Engineer: The site includes a tryptophan on a loop, a broad aromatic surface for a binder to lean on. What protein is this?

Analyst: It is 2-amino-4-hydroxy-6-hydroxymethyldihydropteridine pyrophosphokinase from Bacteroidota, a folate-synthesis enzyme. All the structures and outcomes here are computed, not measured.

Engineer: The target sequence is MKINQVYLGLGSNLGNRQENLNMARLQISQNVGSIIAQSAIYETAAWGLKEQNDFLNQVICVSTKLQPLEVLAAVLAVELAMGRKRDLKWGARLIDIDVLYYNNEIIQLPELVVPHPFIQERRFVLAPLAEIAGALLHPQLQLSNAQLLEVCADTSEVRKKQ

The starting nanobody, numbered sequentially along its chain, is QVQLQESGGGLVQAGGSLRLSCAASGITLSLFDMAWYRQTPGKQRERIAIINIGGDTDYVDSVKGRFTISRDDAKNTMYLQMNSLIPEDTAVYYCNLELRQSLGSRNFWGRGTQVTVSS

The predicted pose of the binder on its target:
């Protein structure tokens, strides 16, 4: 039986952002697999929207038996369940959960592209990735997460909170 | 190869009904939030109805009570039931699939189907 290591990016900018991250991690541990590493929580400016709170972002590593599309389905179900609890409309979500890496695999499906195609372009995901998986090589770009963070063109301020 | 095929459009008298379908191939609909958009010439495409992966729906005010979006994930198909049509509903209707992610959403679009409502 094969155990897989999956890196997930968590983000929240609605409601109690810290509690949303806490609840998402709980739901992931129950529905996806054991959390074997987690970064500090980082704060960034709201992406393009006024009147929104700044984002809190975190990256976790999960040990799971799920296949890639099963991981995707499970994290989407967590996002849905959390949104329904707060009765949100028009596609608003309390939490976003992105699949960043699945082992060292390259996956190119209409439903799922892994590694996530924009990892190298976003400081808010690279900072926490570099914290817990700095030496991990991006299988396409052949650079580590620490190297990707160093050369990232995104100048957005990202502050470590926890 | 991902393809979205809309059907069910056409010419209808005011007060009539149409049911649009969006059949998908090369992709699994059950993982996507889905929407119907419409576009009249010279205007931007507008989202008029959404349905999420759990079946919850929302609509713009101009179609509430007249249009119903639904999904049949077993048939890999989305629908728009349009009742009490008025000439202002004349437009090209597009189905849309979205996988929303904080790093960037993935979107897929149909080619569109014309709906014409005569007075």
């Amino acid at each position: 039986m094969k155990i897989n290591q999956v890196y997930l990016g968590l983000g929240s900018n609605l409601g109690n952002r810290q509690e949303n991250l806490n609840m998402a991690r709980l739901q992931i541990s129950q529905n996806v697999g054991s959390i074997i590493a987690q970064s500090a929580i980082y704060e960034t400016a709201a992406w393009g929207l006024k009147e929104q709170n700044d984002f809190l972002n975190q990256v976790i590593c999960v040990s799971t038996k799920l296949q890639p599309l099963e991981v995707l389905a499970a994290v989407l179900a967590v996002e849905l369940a959390m949104g329904r609890k707060r009765d949100l409309k028009w596609g608003a979500r309390l939490i976003d959960i992105d699949v960043l890496y699945y082992n060292n695999e390259i996956i190119q499906l209409p439903e799922l592209v892994v590694p996530h195609p924009f990892i190298q372009e976003r400081r808010f995901v690279l900072a926490p990735l570099a914290e817990i998986a700095g030496a991990l090589l991006h299988p396409q770009l052949q650079l580590s997460n620490a190297q990707l963070l160093e050369v990232c063109a995104d100048t957005s301020e990202v502050r470590k909170k926890q | 190869q991902v393809q979205l095929q809309e059907s069910g459009g056409g010419l209808v008298q005011a007060g009539g009904s149409l049911r649009l379908s969006c059949a998908a191939s090369g992709i699994t609909l059950s993982l996507f939030d889905m929407a119907w958009y419409r576009q009249t010439p010279g205007k931007q495409r507008e989202r008029i109805a959404i349905i999420n992966i759990g079946g919850d729906t929302d609509y713009v005010d101009s179609v509430k009570g007249r249009f119903t979006i639904s999904r049949d994930d077993a048939k890999n198909t989305m629908y728009l039931q349009m009742n009490s049509l008025i000439p202002e509903d004349t437009a090209v209707y597009y189905c849309n699939l979205e996988l929303r992610q904080s790093l960037g959403s993935r979107n897929f679009w149909g080619r569109g189907t014309q709906v014409t409502v005569s007075s």

Changes are always in the binder, and the best design so far is the baseline. Take G26H, L99V and F108Y. Gly26 in CDR1 and Phe108 in CDR3 graze target Pro110, while CDR3's Leu99 rests on target Leu76. Is this mutant predicted to hold on as well as before?

Analyst: No, far less well, and it finds no reliable pose. Valine may be too short to replace leucine, but the three effects can't be separated.

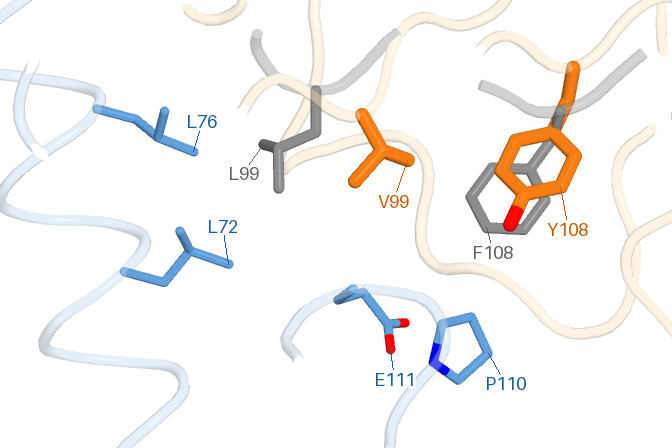
L99V and F108Y near target Leu76 and Pro110, with old side chains gray, new ones orange and target residues blue. Throughout, dashed lines are the polar contacts of just the one model drawn; a bond that most other predictions lack is treated as absent in the text.

Engineer: Consider D56N, L99S and L103I. CDR2's Asp56 forms a salt bridge with target Arg84, Leu99 meets Leu76, and CDR3's Leu103 nestles against target Asp98, His116, Arg122, Phe124 and Val125. Where does this land?

Analyst: Below the baseline in predicted binding. Asn56 and Ser99 make no lasting contact, and Ile103 loses Arg122 and a backbone hydrogen bond to Asp98. Removing a charge pair and hydrophobic surface together probably contributes.

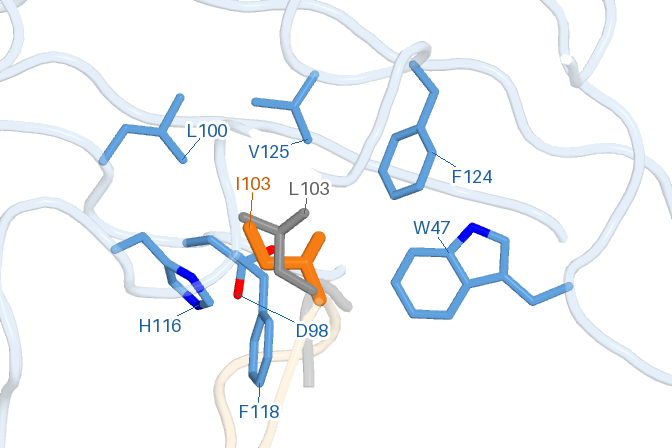
L103I beside target Asp98, His116, Phe124 and Val125.

Engineer: In CDR2, Ile50 lies against target Trp90, and Gly54's backbone hydrogen-bonds to target Arg84. How do I50Y and G54S change binding?

Analyst: They are predicted to erode it severely, leaving the pose uncertain. Tyrosine could crowd the tryptophan, or the loop may need glycine's flexibility.

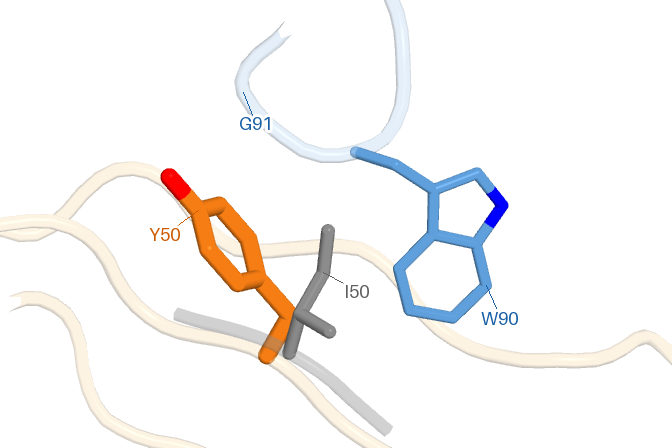
I50Y beside target Trp90 and Gly91.

Engineer: Now T28A, S102N and R106Y. CDR1's Thr28 hydrogen-bonds to target Glu111, while in CDR3 Ser102 bonds to target Asp98 and Arg106 to target Pro110's backbone. Does the binder become less sticky?

Analyst: Yes, much less in the prediction, with no dependable pose. Each change removes or reshapes a hydrogen-bond donor, a plausible combined cost.

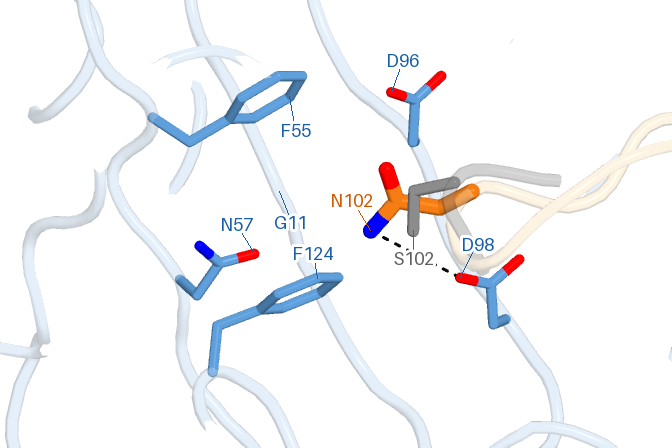
S102N among target Phe55, Asn57, Asp96 and Asp98.

Engineer: CDR1's Ile27 touches target Pro110 and Glu111, and CDR3's Gly104 brushes target Phe118. With I27L and G104D, is the hold as good?

Analyst: Yes, and predicted to be even better, so this becomes the baseline. Leu27 keeps Pro110, and Asp104 settles against Phe118. Binder Gln101 trades its bond with target His116 for one with target Ile97's backbone. CDR3 may be better seated, though neither change is isolated.

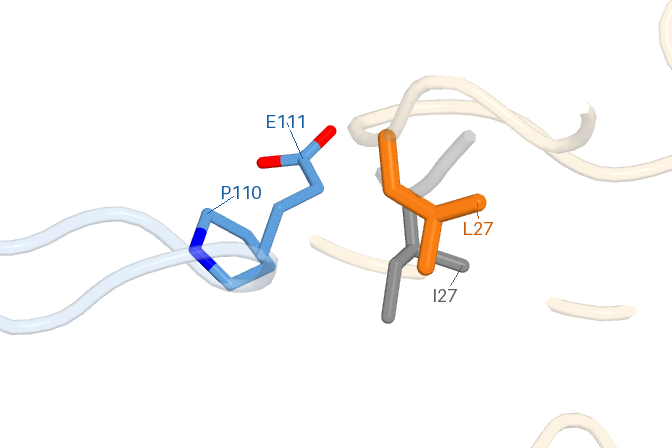
I27L beside target Pro110 and Glu111.

Engineer: CDR1's Leu31 sits against target Ala73, Leu76 and Glu111, and CDR2's Asp58 against target Trp90. Where do L31K and D58S put the mutant?

Analyst: Far below the baseline, by prediction, with no settled pose. A charged lysine probably suits that largely nonpolar helix face poorly, though Ser58 may share the blame.

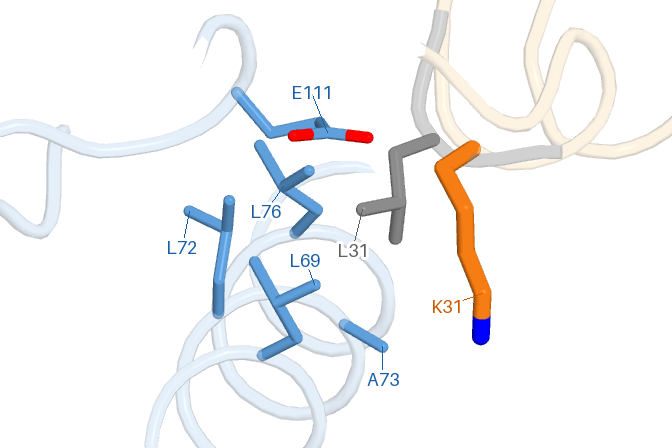
L31K overlaid on the baseline's pose, near target Ala73, Leu76 and Glu111.

Engineer: Ile50 and Asp56 both touch target Trp90 in the baseline, and Asp56 pairs with Arg84. What do I50L and D56H do?

Analyst: They weaken predicted binding. Leu50 still reaches Trp90, but His56 has no stable partner, which points to the lost salt bridge as the likelier cause.

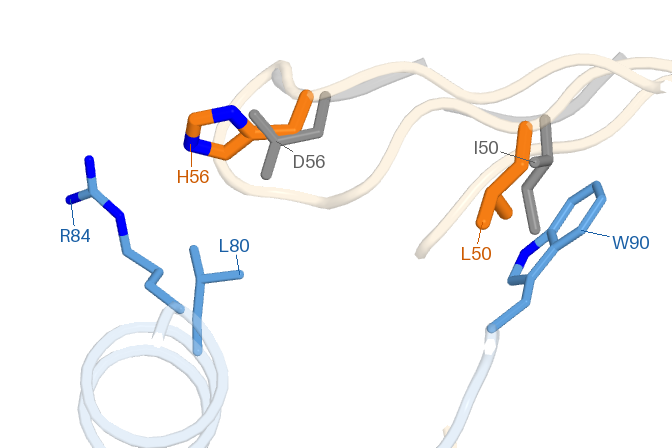
D56H and I50L near target Arg84 and Trp90.

Engineer: Gly26 skims target Pro110, while Phe108 now rests against it. Do G26N and F108L make the binder less sticky?

Analyst: Yes, the expected loss is large, and no clear pose emerges. Gly26's faint contact explains little; glycine may matter for loop shape, or the aromatic ring for covering the proline.

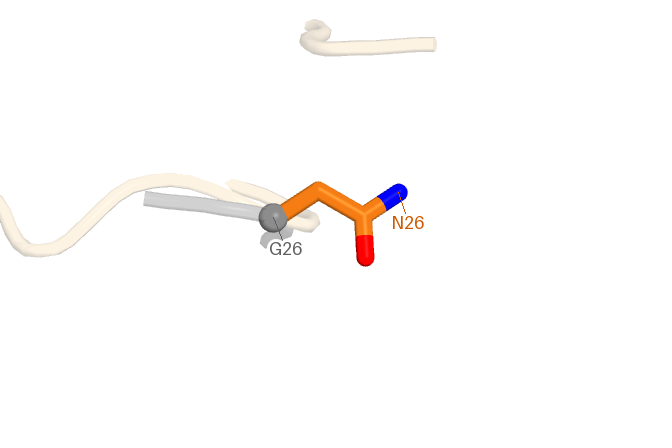
G26N, with no target residue close enough to be drawn.

Engineer: Take L31A, I53F and L99P. Leu31, CDR2's Ile53 and Leu99 all meet target Leu76, with Ile53 also reaching Leu80 and Leu99 reaching Leu72 and Glu111. Does the mutant hold on as well?

Analyst: No, its predicted hold is far poorer and its placement unreliable. Shrinking one side chain, enlarging another and constraining the backbone with proline could all spoil the fit around that helix.

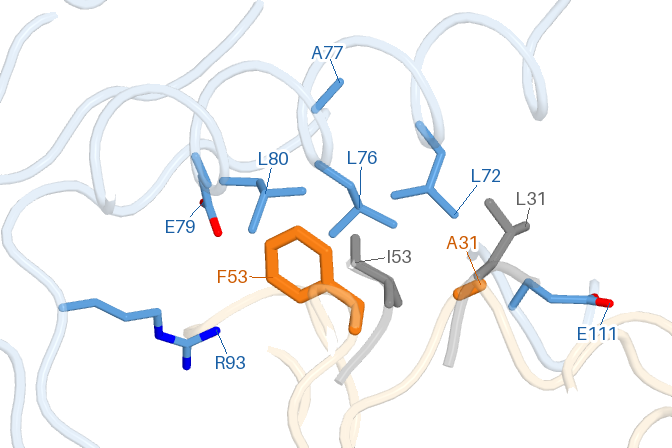
I53F and L31A near target Leu72, Leu76 and Leu80.

Engineer: CDR1's Phe32 touches target Glu111, Asp58 touches Trp90, and Asp104 touches Phe118. Where does a mutant with F32P, D58L and D104Y land?

Analyst: Far below the baseline in predicted binding. Tyr104 spreads over target Val113, Pro117 and Phe118, but Pro32 and Leu58 lose touch, and binder Ile53 and Leu99 leave Leu76. Proline may distort CDR1; extra contact at one spot doesn't ensure a better interface.

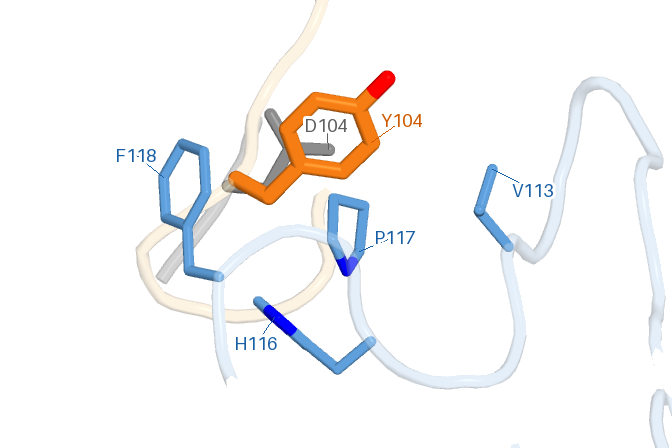
D104Y beside target Val113, Pro117 and Phe118.

Engineer: With Leu31 on target Ala73, Leu76 and Glu111, and Phe108 on Pro110, how do L31D and F108V affect binding?

Analyst: The computed binding drops sharply, without a trustworthy pose. Aspartate would bring negative charge to a hydrophobic patch beside Glu111, and valine offers less surface to Pro110.

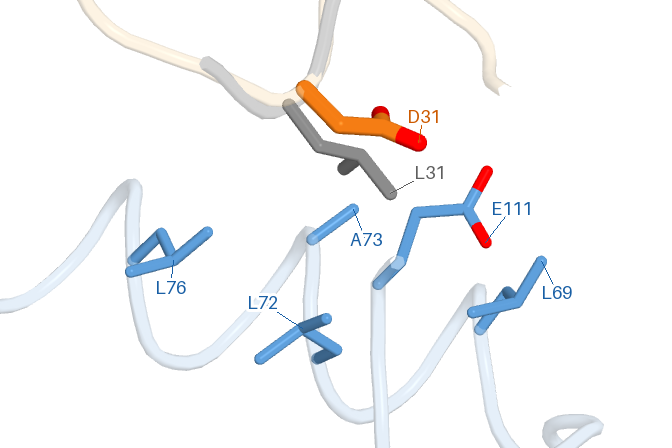
L31D overlaid on the baseline's pose, near target Ala73, Leu76 and Glu111.

Engineer: Leu99 contacts target Leu72, Leu76 and Glu111, and Phe108 contacts Pro110. Is the binder less sticky with L99T and F108L?

Analyst: Yes, much less by prediction, and its position is unresolved. Both side chains shrink, possibly leaving gaps. F108L appears in an earlier steep loss too, but never alone.

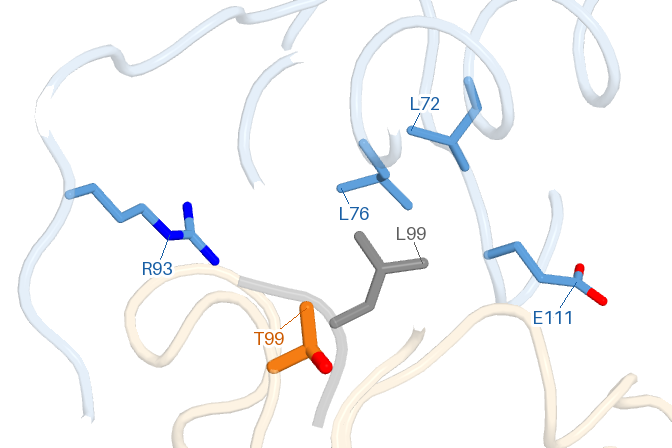
L99T overlaid on the baseline's pose, near target Leu72, Leu76 and Glu111.

Engineer: Try G26K, Q101L and S102N. Gly26 is just within reach of target Pro110, Gln101 bonds to Ile97's backbone, and Ser102 bonds to Asp98 and touches Asp96. Does the hold survive?

Analyst: No, it is predicted to be far weaker, with no convincing pose. Leucine's side chain can't hydrogen-bond to the target's strand, and asparagine may place its polar groups awkwardly. Gly26's replacement could also contribute.

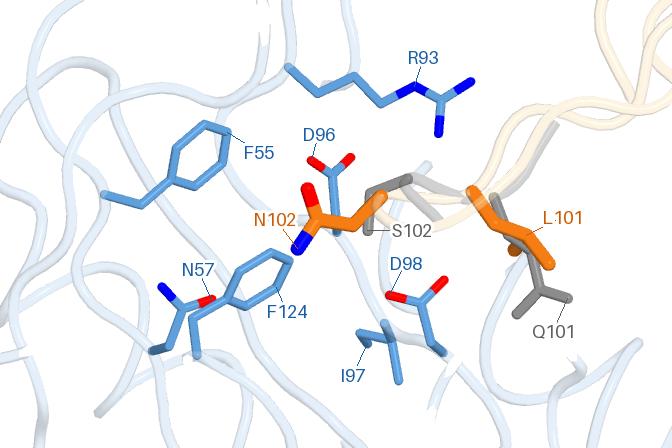
S102N and Q101L near target Asp96, Ile97 and Asp98.

Engineer: Gly54 now grazes target Leu80 and Arg84, Asp56 pairs with Arg84, and CDR3's Arg100 lies against target Arg93, bonding through its backbone despite their like charges. Where do G54W, D56M and R100Q land?

Analyst: Far beneath the baseline in the prediction, with the pose in doubt. Any relief of repulsion is probably outweighed by tryptophan's bulk and the missing acid at 56.

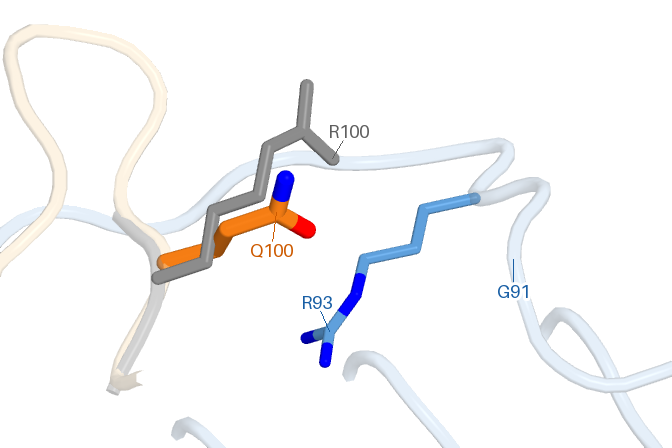
R100Q beside target Gly91 and Arg93.

Engineer: Asp58 touches target Trp90, while Ser102 touches Asp96 and bonds to Asp98. How do D58Y and S102R change binding?

Analyst: They boost predicted binding, and both carry forward. Tyr58 has no persistent contact. Arg102 reaches target Phe55, Asp96 and Phe124, hydrogen-bonds to Asn57 and keeps the backbone bond to Asp98. Its length and positive charge seem suited to this aromatic, acidic pocket, making it the likelier contributor.

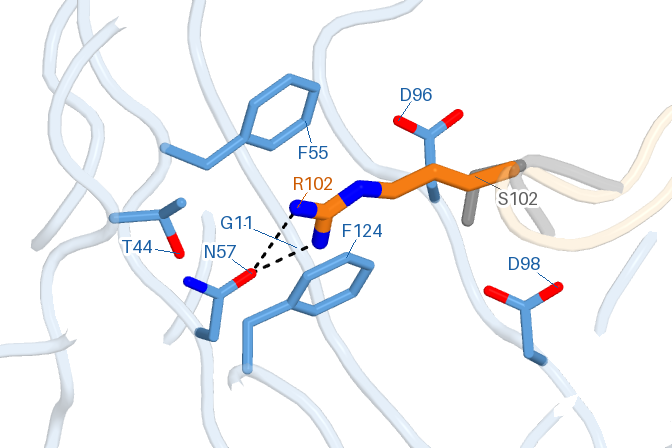
S102R among target Phe55, Asn57, Asp96, Asp98 and Phe124.

Engineer: Thr28 bonds to target Glu111 through both backbone and side chain, and Arg102 occupies that pocket. Do T28R and R102S reduce stickiness?

Analyst: Yes, the mutant is predicted to be less sticky. Arg28 keeps only the backbone bond, forming no salt bridge. Ser102 regains its side-chain bond to Asp98 but gives up Phe55, Asn57 and Phe124. That supports arginine at 102, although the change at 28 clouds the comparison.

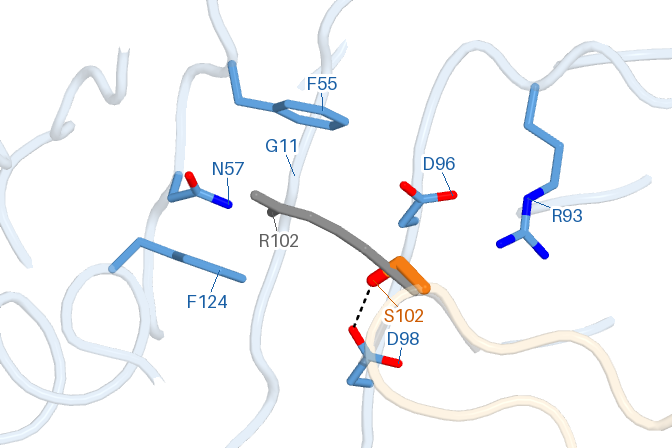
R102S among target Phe55, Asn57, Asp96, Asp98 and Phe124.

Engineer: Take M34A, Y58M and Q101R. CDR1's Met34 and CDR2's Tyr58 have no regular target partner, while Gln101 bonds to Ile97's backbone and touches Asp98. Does this hold on as well?

Analyst: Yes, and the predicted hold improves, so all three stay. Arg101 keeps the Ile97 bond and adds a salt bridge to target Glu79. Met58 lies against Trp90, Ala34 stays out of contact, and binder Leu99 leaves Leu72 and Leu76. The new charge pair and tryptophan contact plausibly help, but neither is isolated.

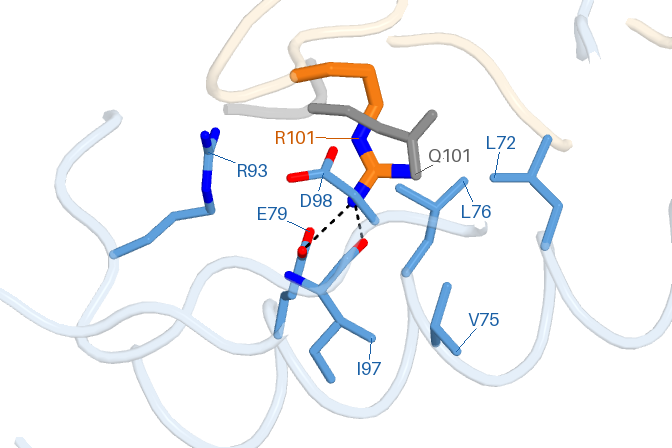
Q101R near target Glu79, Ile97 and Asp98.

Engineer: Which design is best overall?

Analyst: That last mutant, carrying I27L, M34A, D58M, Q101R, S102R and G104D relative to the start. Its predicted binding is far better, and its interface is modelled with confidence.

Its sequence is QVQLQESGGGLVQAGGSLRLSCAASGLTLSLFDAAWYRQTPGKQRERIAIINIGGDTMYVDSVKGRFTISRDDAKNTMYLQMNSLIPEDTAVYYCNLELRRRLDSRNFWGRGTQVTVSS

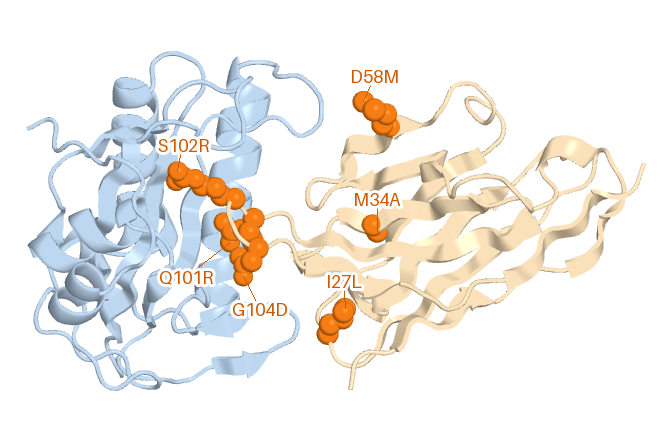
The final complex, with the target pale blue, the binder pale orange and side chains that differ from the start as orange spheres.

Engineer: What does this target want from a binder?

Analyst: The predictions favor long, positive side chains in CDR3: Arg101 pairing with target Glu79, and Arg102 reaching among Phe55, Asn57 and Asp96. Beside them, binder Leu103 covers target His116 and Phe124, and Asp104 meets Phe118. In CDR2, they favor an acid at 56 for target Arg84, with flexible or aliphatic groups, Met58 and Ile50, against Trp90. Binder Leu31 and Ile53 supply hydrophobic cover for target Leu76, Thr28 offers a hydroxyl to Glu111, and Leu27 and Phe108 rest on Pro110.

They disfavor mutants that replace Gly26, Gly54, Asp56, Leu99 or Phe108, put charge or alanine at 31, introduce proline at 32, or use asparagine at 102. Every change comes bundled with others, so these are patterns across mutants, and no single substitution has a verdict of its own.